# Edits to a minibinder for Cryptosporangium PhoB

The starting design is a 72-residue minibinder that lays its third helix across the target, with further contacts from helix 2 and the loop between them. The target is PhoB, the OmpR-family phosphate regulon response regulator from Cryptosporangium, or possibly one domain of it.

Target: MITVLIGENVPDLAFGLGLLFTRAGYRTRTTITGDATLASARDDAPDLIVMNPRLPGIDGFDICRRLRAGPATARLPIIMLSVRHQPAEVTAAHAAGADDYIGKPYDNHDLLARAEKLLHRSTPTRETPDFP

Starting design: MELTIEEIREIADEKLDEYLEEYGNSPELEKIAKDQLDSIKNSEDNEDALSYAFQLFGTIKERIEKFQEEKQ

Backbone model:
Amino acid sequence: MITVLIGENVPDLAFGLGLLFTRAGYRTRTTITGDATLASARDDAPDLIVMNPRLPGIDGFDICRRLRAGPATARLPIIMLSVRHQPAEVTAAHAAGADDYIGKPYDNHDLLARAEKLLHRSTPTRETPDFP
Amino acid sequence: MELTIEEIREIADEKLDEYLEEYGNSPELEKIAKDQLDSIKNSEDNEDALSYAFQLFGTIKERIEKFQEEKQ
């Protein structure tokens, strides 16, 4: 069973994310601080992390860097969901190791599609678009 | 969850009115509300609409919290 770790301290957002992924057939775990998110990912590695980069405690960018530094968690897919989505934040997220950075509000079906794409890359078929 | 899509939309409208009354109106909150109310309106079932409604409530709350943090 695929497990999604949801790092979100705003209760209504955490509930909405939990409902979205549970309905799609995933198991979910929810944490509300950066410290809890990092600990949960290390103690029982999920298949995907979806998190607010601005959690209380350790921020999401630092969580990404720490997970990428650990061999057991270095390849975990990470999506950040943020009310801030300017190019500088997107660049910083990717530099820290996030696989995607999505602005709030987001489309639920788009989020699921992005999550599925990352989850399928453990057995990749074709990932690079054809460009000249 | 047994609410109809119409009941979910009404709850979302009432909740939005509460936030706008308490925290004032801003272009950012209006855009968030409009985008998410459209998503609720176009939802195909109660649970999808509920997920969007909770996204609306949570995004507004987070936006307000960030605004209050910046004022300190």

All structures and binding effects here are computed, not measured. Each variant is made from, and compared with, the best design so far, called the parent. Edits always refer to binder residues.

## The middle of helix 3 and its surroundings

Problem: What does Q55I, midway along helix 3, do?

Solution: The variant is expected to be a weaker binder, and its placement becomes uncertain. The binder's Gln55 packs against the target's Leu13, Pro105 and Tyr106 and hydrogen-bonds to the Tyr106 backbone. Isoleucine's side chain cannot make that bond, which may explain the loss.

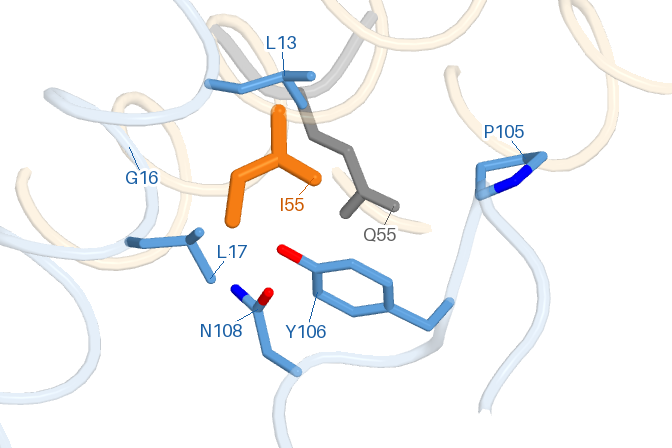
Q55I near the target's Leu13, Pro105 and Tyr106, with the old side chain gray, the new one orange and target residues blue. Dashes in these pictures mark polar contacts in a single prediction; some don't hold up in repeat predictions, and the text doesn't count them.

Problem: How do D48I, Q55K and R63L, all on helix 3, fare together?

Solution: The modelled interface deteriorates sharply, and no reliable pose emerges. Lysine puts a positive charge in place of Gln55's neutral amide. However, Asp48, which grazes the target, and Arg63, which rests on the target's Val83, also change, so the blame cannot be assigned.

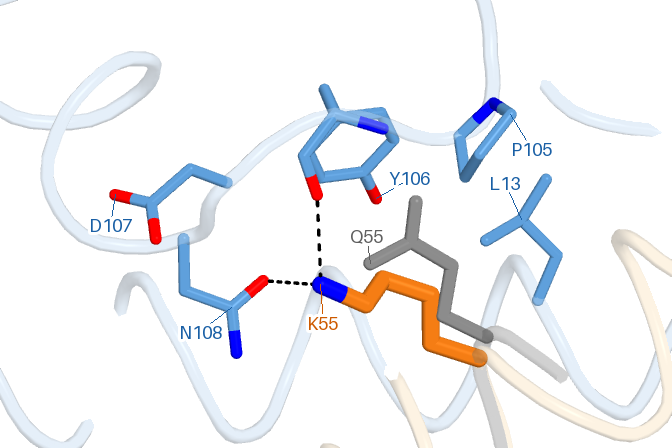
Q55K with the target's Leu13, Pro105 and Tyr106.

Problem: What follows from D48L, F54S, Q55E and E65T along the same helix?

Solution: This variant comes out far behind in the prediction, without a dependable pose. Serine removes the ring that Phe54 lays against the target's Asp12 and Phe15, while glutamate keeps glutamine's shape but loses its hydrogen-bond donor. Either could matter. Asp48 and Glu65 have little or no contact to lose.

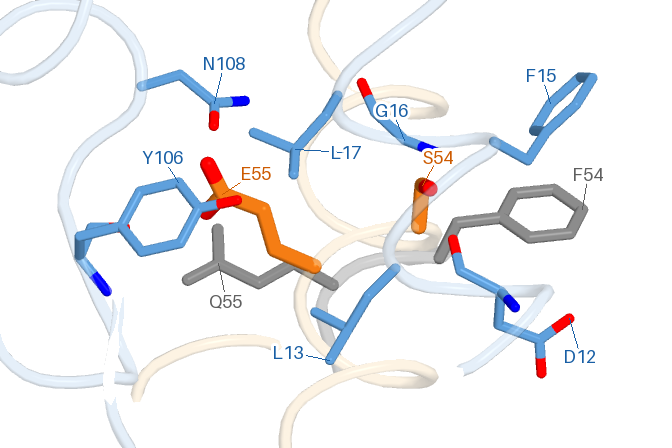
Q55E and F54S laid onto the parent's pose, near the target's Asp12, Phe15 and Tyr106.

Problem: What about D48S alone, near the start of helix 3?

Solution: It is predicted to destabilize the complex. Asp48 only brushes the target's Arg23, Asn108 and His109, and serine still brushes the first two. These contacts explain little, though a negative charge near Arg23 may be useful.

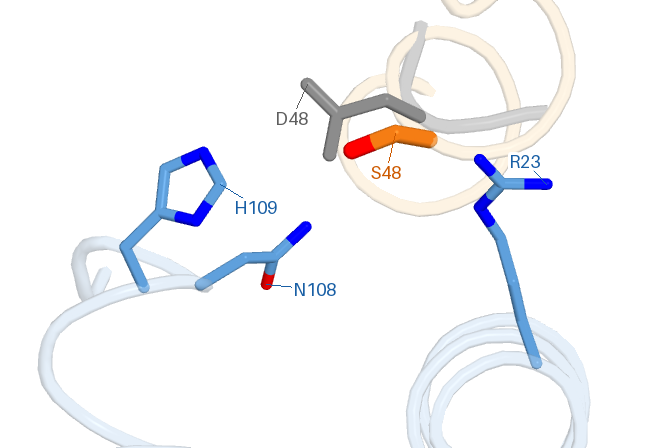
D48S beside the target's Arg23, Asn108 and His109.

Problem: How does Q36M, in helix 2, combine with Q55E and E62L?

Solution: A much weaker binder is expected, with no clear docking position. In the parent, Gln36 lies against the target's Pro105, and Glu62 hydrogen-bonds to the target's Asn52 and forms a salt bridge with its Lys104. Leucine can make neither bond, and Gln55's donor disappears too, so several causes are plausible.

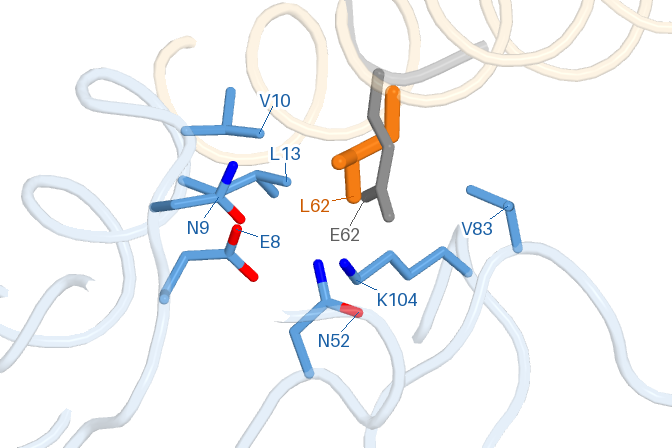
E62L laid onto the parent's pose, among the target's Val10, Asn52, Val83 and Lys104.

Problem: What happens with Q55W?

Solution: The variant falls far behind in the prediction and cannot be placed with confidence. Tryptophan's rigid double ring probably fits poorly where the slender glutamine reaches the target's Tyr106 backbone.

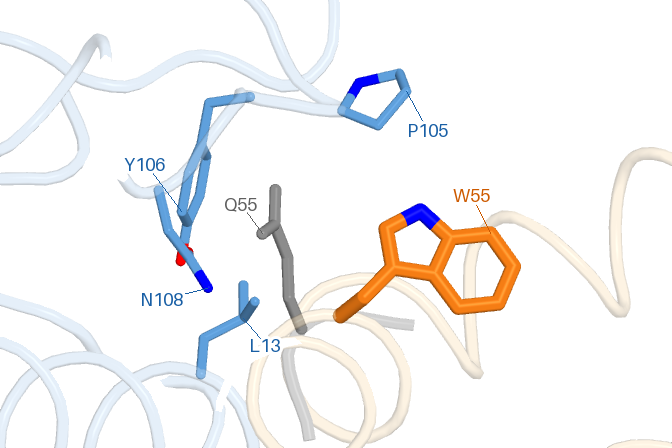
Q55W with the target's Leu13, Pro105 and Tyr106.

Problem: What is the effect of the loop edit D45P with Q55L and K66D?

Solution: The modelled interface deteriorates. Leu55 still packs on the target's Pro105 and Tyr106 but loses the backbone hydrogen bond and the Leu13 contact. Pro45 gives up a salt bridge to the target's Arg23, although the binder's Asp48 gains one. Asp66 replaces a lysine close to the target's Arg54 and pairs with both that arginine and Arg84. These new charge pairs apparently do not cover the losses.

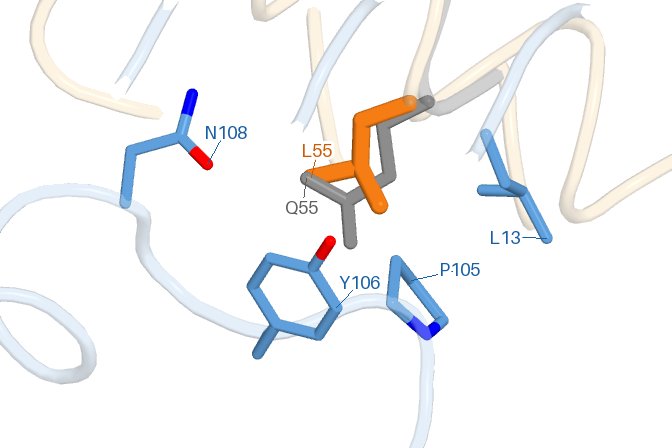
Q55L near the target's Leu13, Pro105 and Tyr106.

Problem: How does Q55F compare with the parent?

Solution: It is predicted to destabilize the complex severely, leaving the pose unresolved. Phenylalanine adds bulk and offers no hydrogen-bond donor. Taken together, the variants at this position suggest that both glutamine's shape and its amide matter.

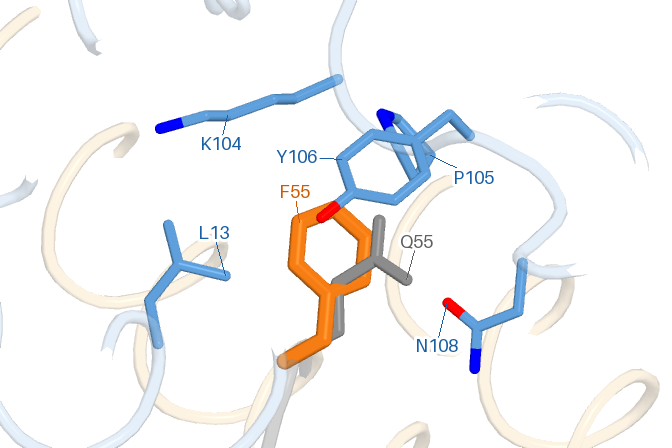
Q55F beside the target's Leu13, Pro105 and Tyr106.

Problem: What do Q36S, D45W, F54R and F57S do as a set?

Solution: The result is expected to be a far weaker binder, with no trustworthy placement. Two rings that pack on the target's Asp12 are removed, along with Asp45's charge facing the target's Arg23 and most of the side chain lying on its Pro105. Arginine might in principle pair with Asp12, but the combined edits hide any individual effect.

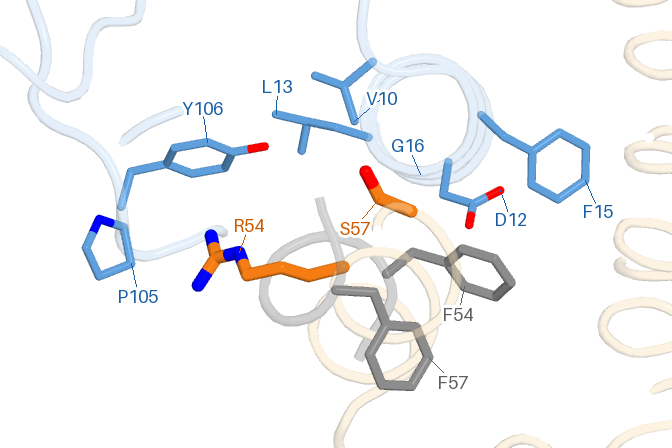
F54R and F57S near the target's Val10, Asp12 and Phe15.

## The two ends of helix 3

Problem: What does E62Q, in the later part of helix 3, change?

Solution: The variant comes out level in the prediction. Glutamine keeps the packing on the target's Val10 and Val83, trades the Lys104 salt bridge for a hydrogen bond and loses the bond to Asn52. It also removes a like-charge approach to the target's Glu8, so gains and losses may cancel. The parent keeps Glu62.

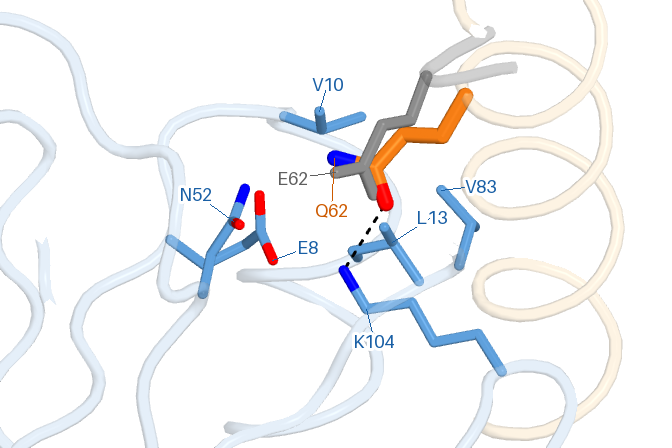
E62Q among the target's Glu8, Val10, Asn52, Val83 and Lys104.

Problem: And E62K at the same position?

Solution: The modelled interface deteriorates, and the pose becomes doubtful. Lysine would bring a positive charge toward the target's Lys104 and Arg54. Since neutral glutamine is tolerated, repulsion is a likelier cause than loss of the acid alone.

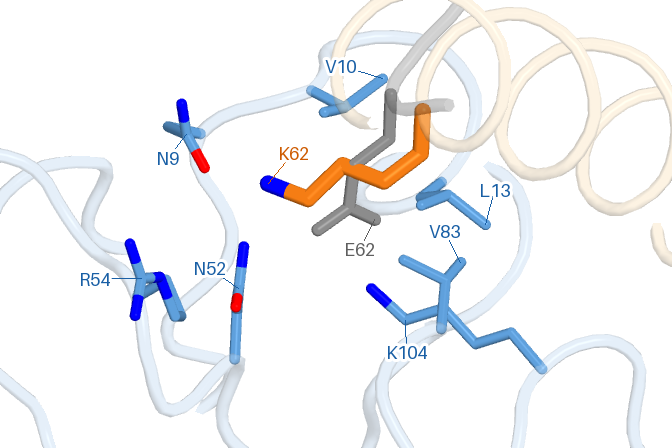
E62K with the target's Asn52, Arg54 and Lys104.

Problem: What comes of E47I, at the start of helix 3?

Solution: The variant is expected to be a much stronger binder and becomes the parent. Glu47 both packs on the target's Arg23 and forms a salt bridge with it, whereas isoleucine keeps only the packing. A nonpolar side chain probably suits the arginine's hydrocarbon stem and the target's neighbouring Leu19, while exposed salt bridges often contribute little.

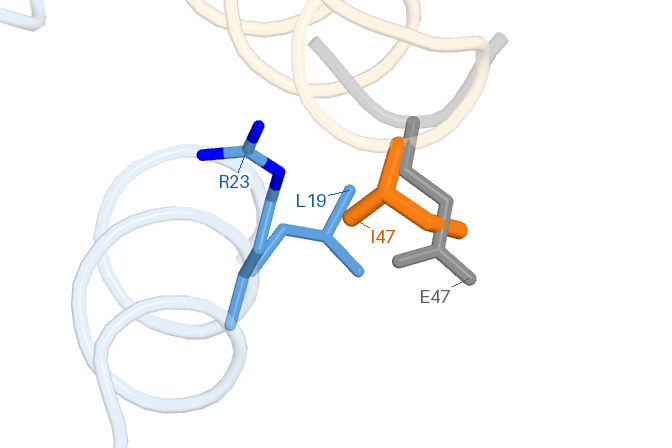
E47I beside the target's Leu19 and Arg23.

Problem: How do A33L, in helix 2, and K61T and K66I, in helix 3, fare?

Solution: They are predicted to stabilize the complex, and all three are carried forward. Leu33 reaches the target's Pro105, where alanine made no steady contact. Thr61 trades a salt bridge with the target's Asp12 for packing on Val10. Ile66 packs on the target's Arg54 and removes a positive charge that sits near Arg84 in the parent. Added nonpolar contact and reduced repulsion may both help, but no edit is isolated.

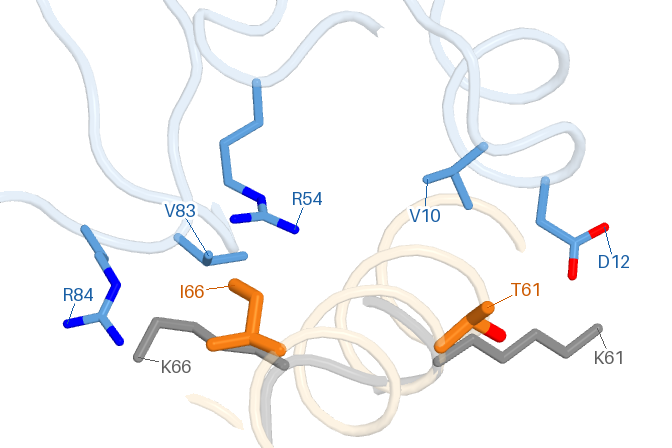
K66I and K61T near the target's Val10, Asp12, Arg54 and Arg84.

Problem: What results from I47L, D48E and E62T?

Solution: This variant comes out behind in the prediction. Leu47 keeps isoleucine's contacts with the target's Leu19 and Arg23, and Glu48 gains a salt bridge to Arg23. The short Thr62, however, only grazes its surroundings and loses the bonds to the target's Asn52, Arg54 and Lys104. That is a plausible cause, though helix 2 also loses contacts with the target's Pro105 and Tyr106.

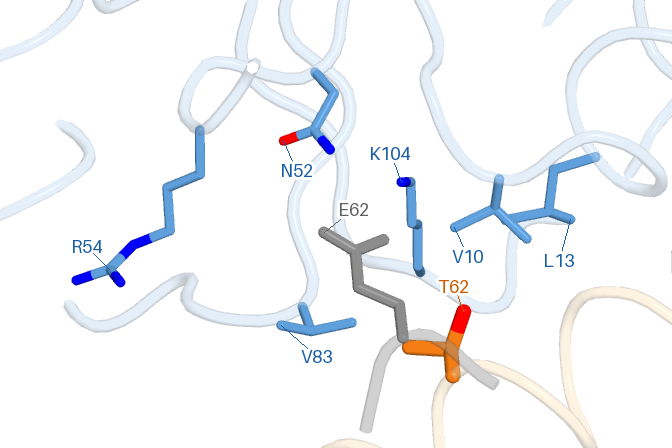
E62T among the target's Val10, Asn52, Arg54, Val83 and Lys104.

Problem: What happens when R63I accompanies the reversions I47E and I66K?

Solution: The modelled interface deteriorates greatly. Glu47 still touches the target's Leu19 and Arg23, but the reversion undoes an edit predicted to help greatly on its own. Ile63 adds packing on the target's Pro105 while losing a hydrogen bond to its Val83 backbone. Lys66 shifts from the target's Arg54 to Val83 and restores positive charge in a basic region. Each may contribute.

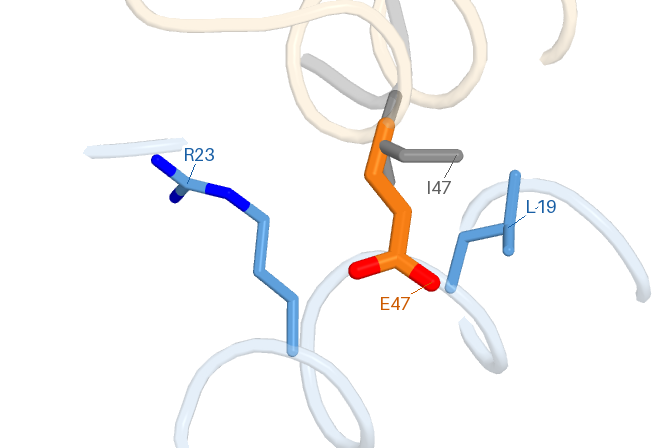
I47E with the target's Leu19 and Arg23.

## Helix 2 and the first half of helix 3

Problem: How does the parent respond to I47V, D48P and F54Q?

Solution: The edits are predicted to destabilize the complex badly, and no convincing pose remains. Valine has less reach toward the target's Leu19 and Arg23, proline may disturb the helix, and glutamine removes the ring against the target's Asp12 and Phe15. Their effects cannot be separated.

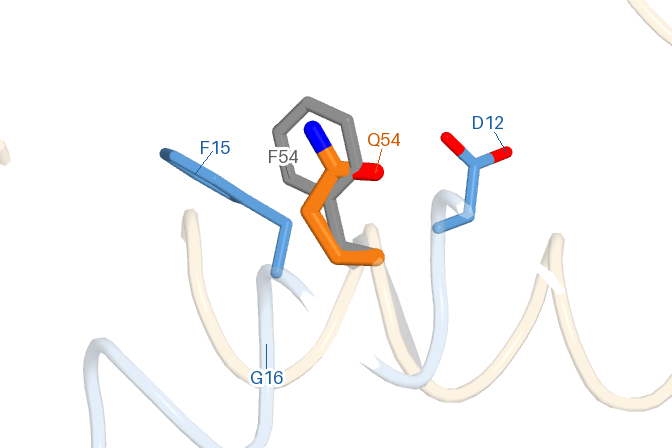
F54Q near the target's Asp12, Phe15 and Gly16.

Problem: What do I32E, S39K and K41R, in helix 2, do together with F54Y?

Solution: The variant comes out ahead in the prediction and becomes the parent. Lys39 packs on the target's Asp107 and forms a salt bridge with it, where serine had no steady contact. Glu32 still rests on the target's Pro105, Tyr54 preserves the ring contacts with Asp12 and Phe15, and Arg41 has no lasting contact. The binder's Asp48 also gains contacts with the target's Arg23 and Asn108. The new salt bridge is a reasonable explanation, but it is not tested alone.

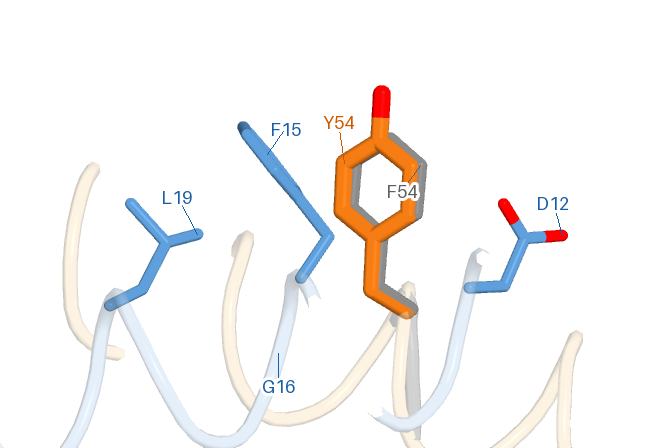
F54Y beside the target's Asp12, Phe15, Gly16 and Leu19.

Problem: What is the outcome of E32H, S51F, F57Y and E65V?

Solution: A far weaker binder is expected, and its position on the target is uncertain. The small Ser51 hydrogen-bonds to the target's Gly16 backbone and to Asn108. Phenylalanine can make neither bond and probably crowds this close approach. The other edits, facing the target's Pro105, Asp12 and Val10, may share responsibility.

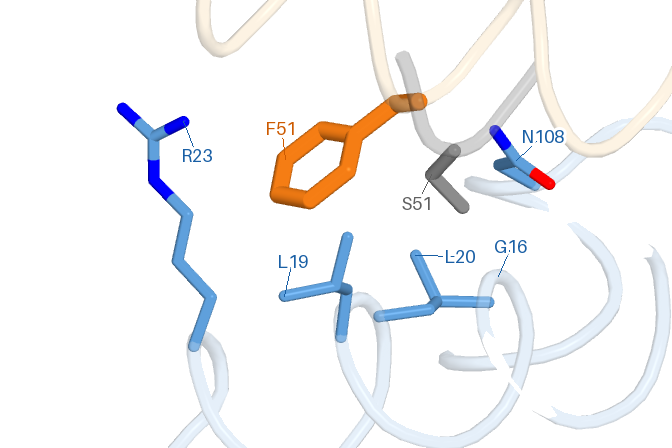
S51F among the target's Gly16, Leu19, Leu20 and Asn108.

## The whole interface

The best design overall carries I32E, A33L, S39K, K41R, E47I, F54Y, K61T and K66I. It comes out far ahead of the start in the prediction, with a confidently modelled interface.

Final design: MELTIEEIREIADEKLDEYLEEYGNSPELEKELKDQLDKIRNSEDNIDALSYAYQLFGTITERIEIFQEEKQ

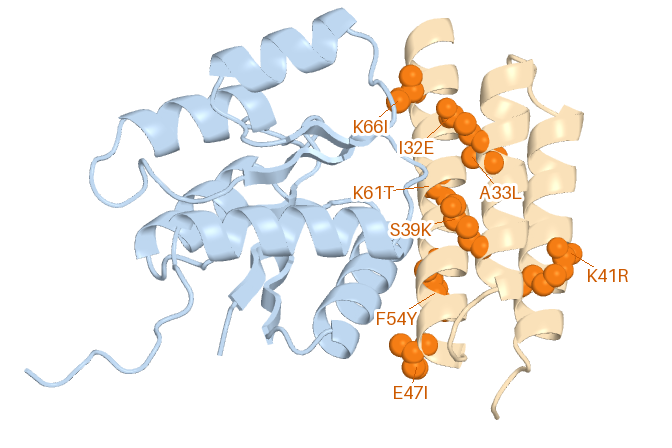
The final complex, with the target pale blue, the binder pale orange and side chains that differ from the start as orange spheres.

The clearest preferences in the predictions are for glutamine at binder position 55, bonded to the target's Tyr106 backbone, and isoleucine at 47, against the target's Leu19 and Arg23. They also favor glutamate or glutamine at 62, long enough to reach the target's Lys104, and aspartate over serine at 48.

On the less direct evidence of combined edits, the predictions favor a small polar residue at 51 and aromatic rings at 54 and 57 over the target's Asp12. They also favor leucine at 33 against the target's Pro105, lysine at 39 opposite its Asp107, threonine at 61 on its Val10 and isoleucine at 66 by its Arg54.

The predictions argue against hydrophobic or bulky replacements at 55, positive charge at 62 and glutamate at 47, and more tentatively against bulk at 51 or removal of the ring at 54.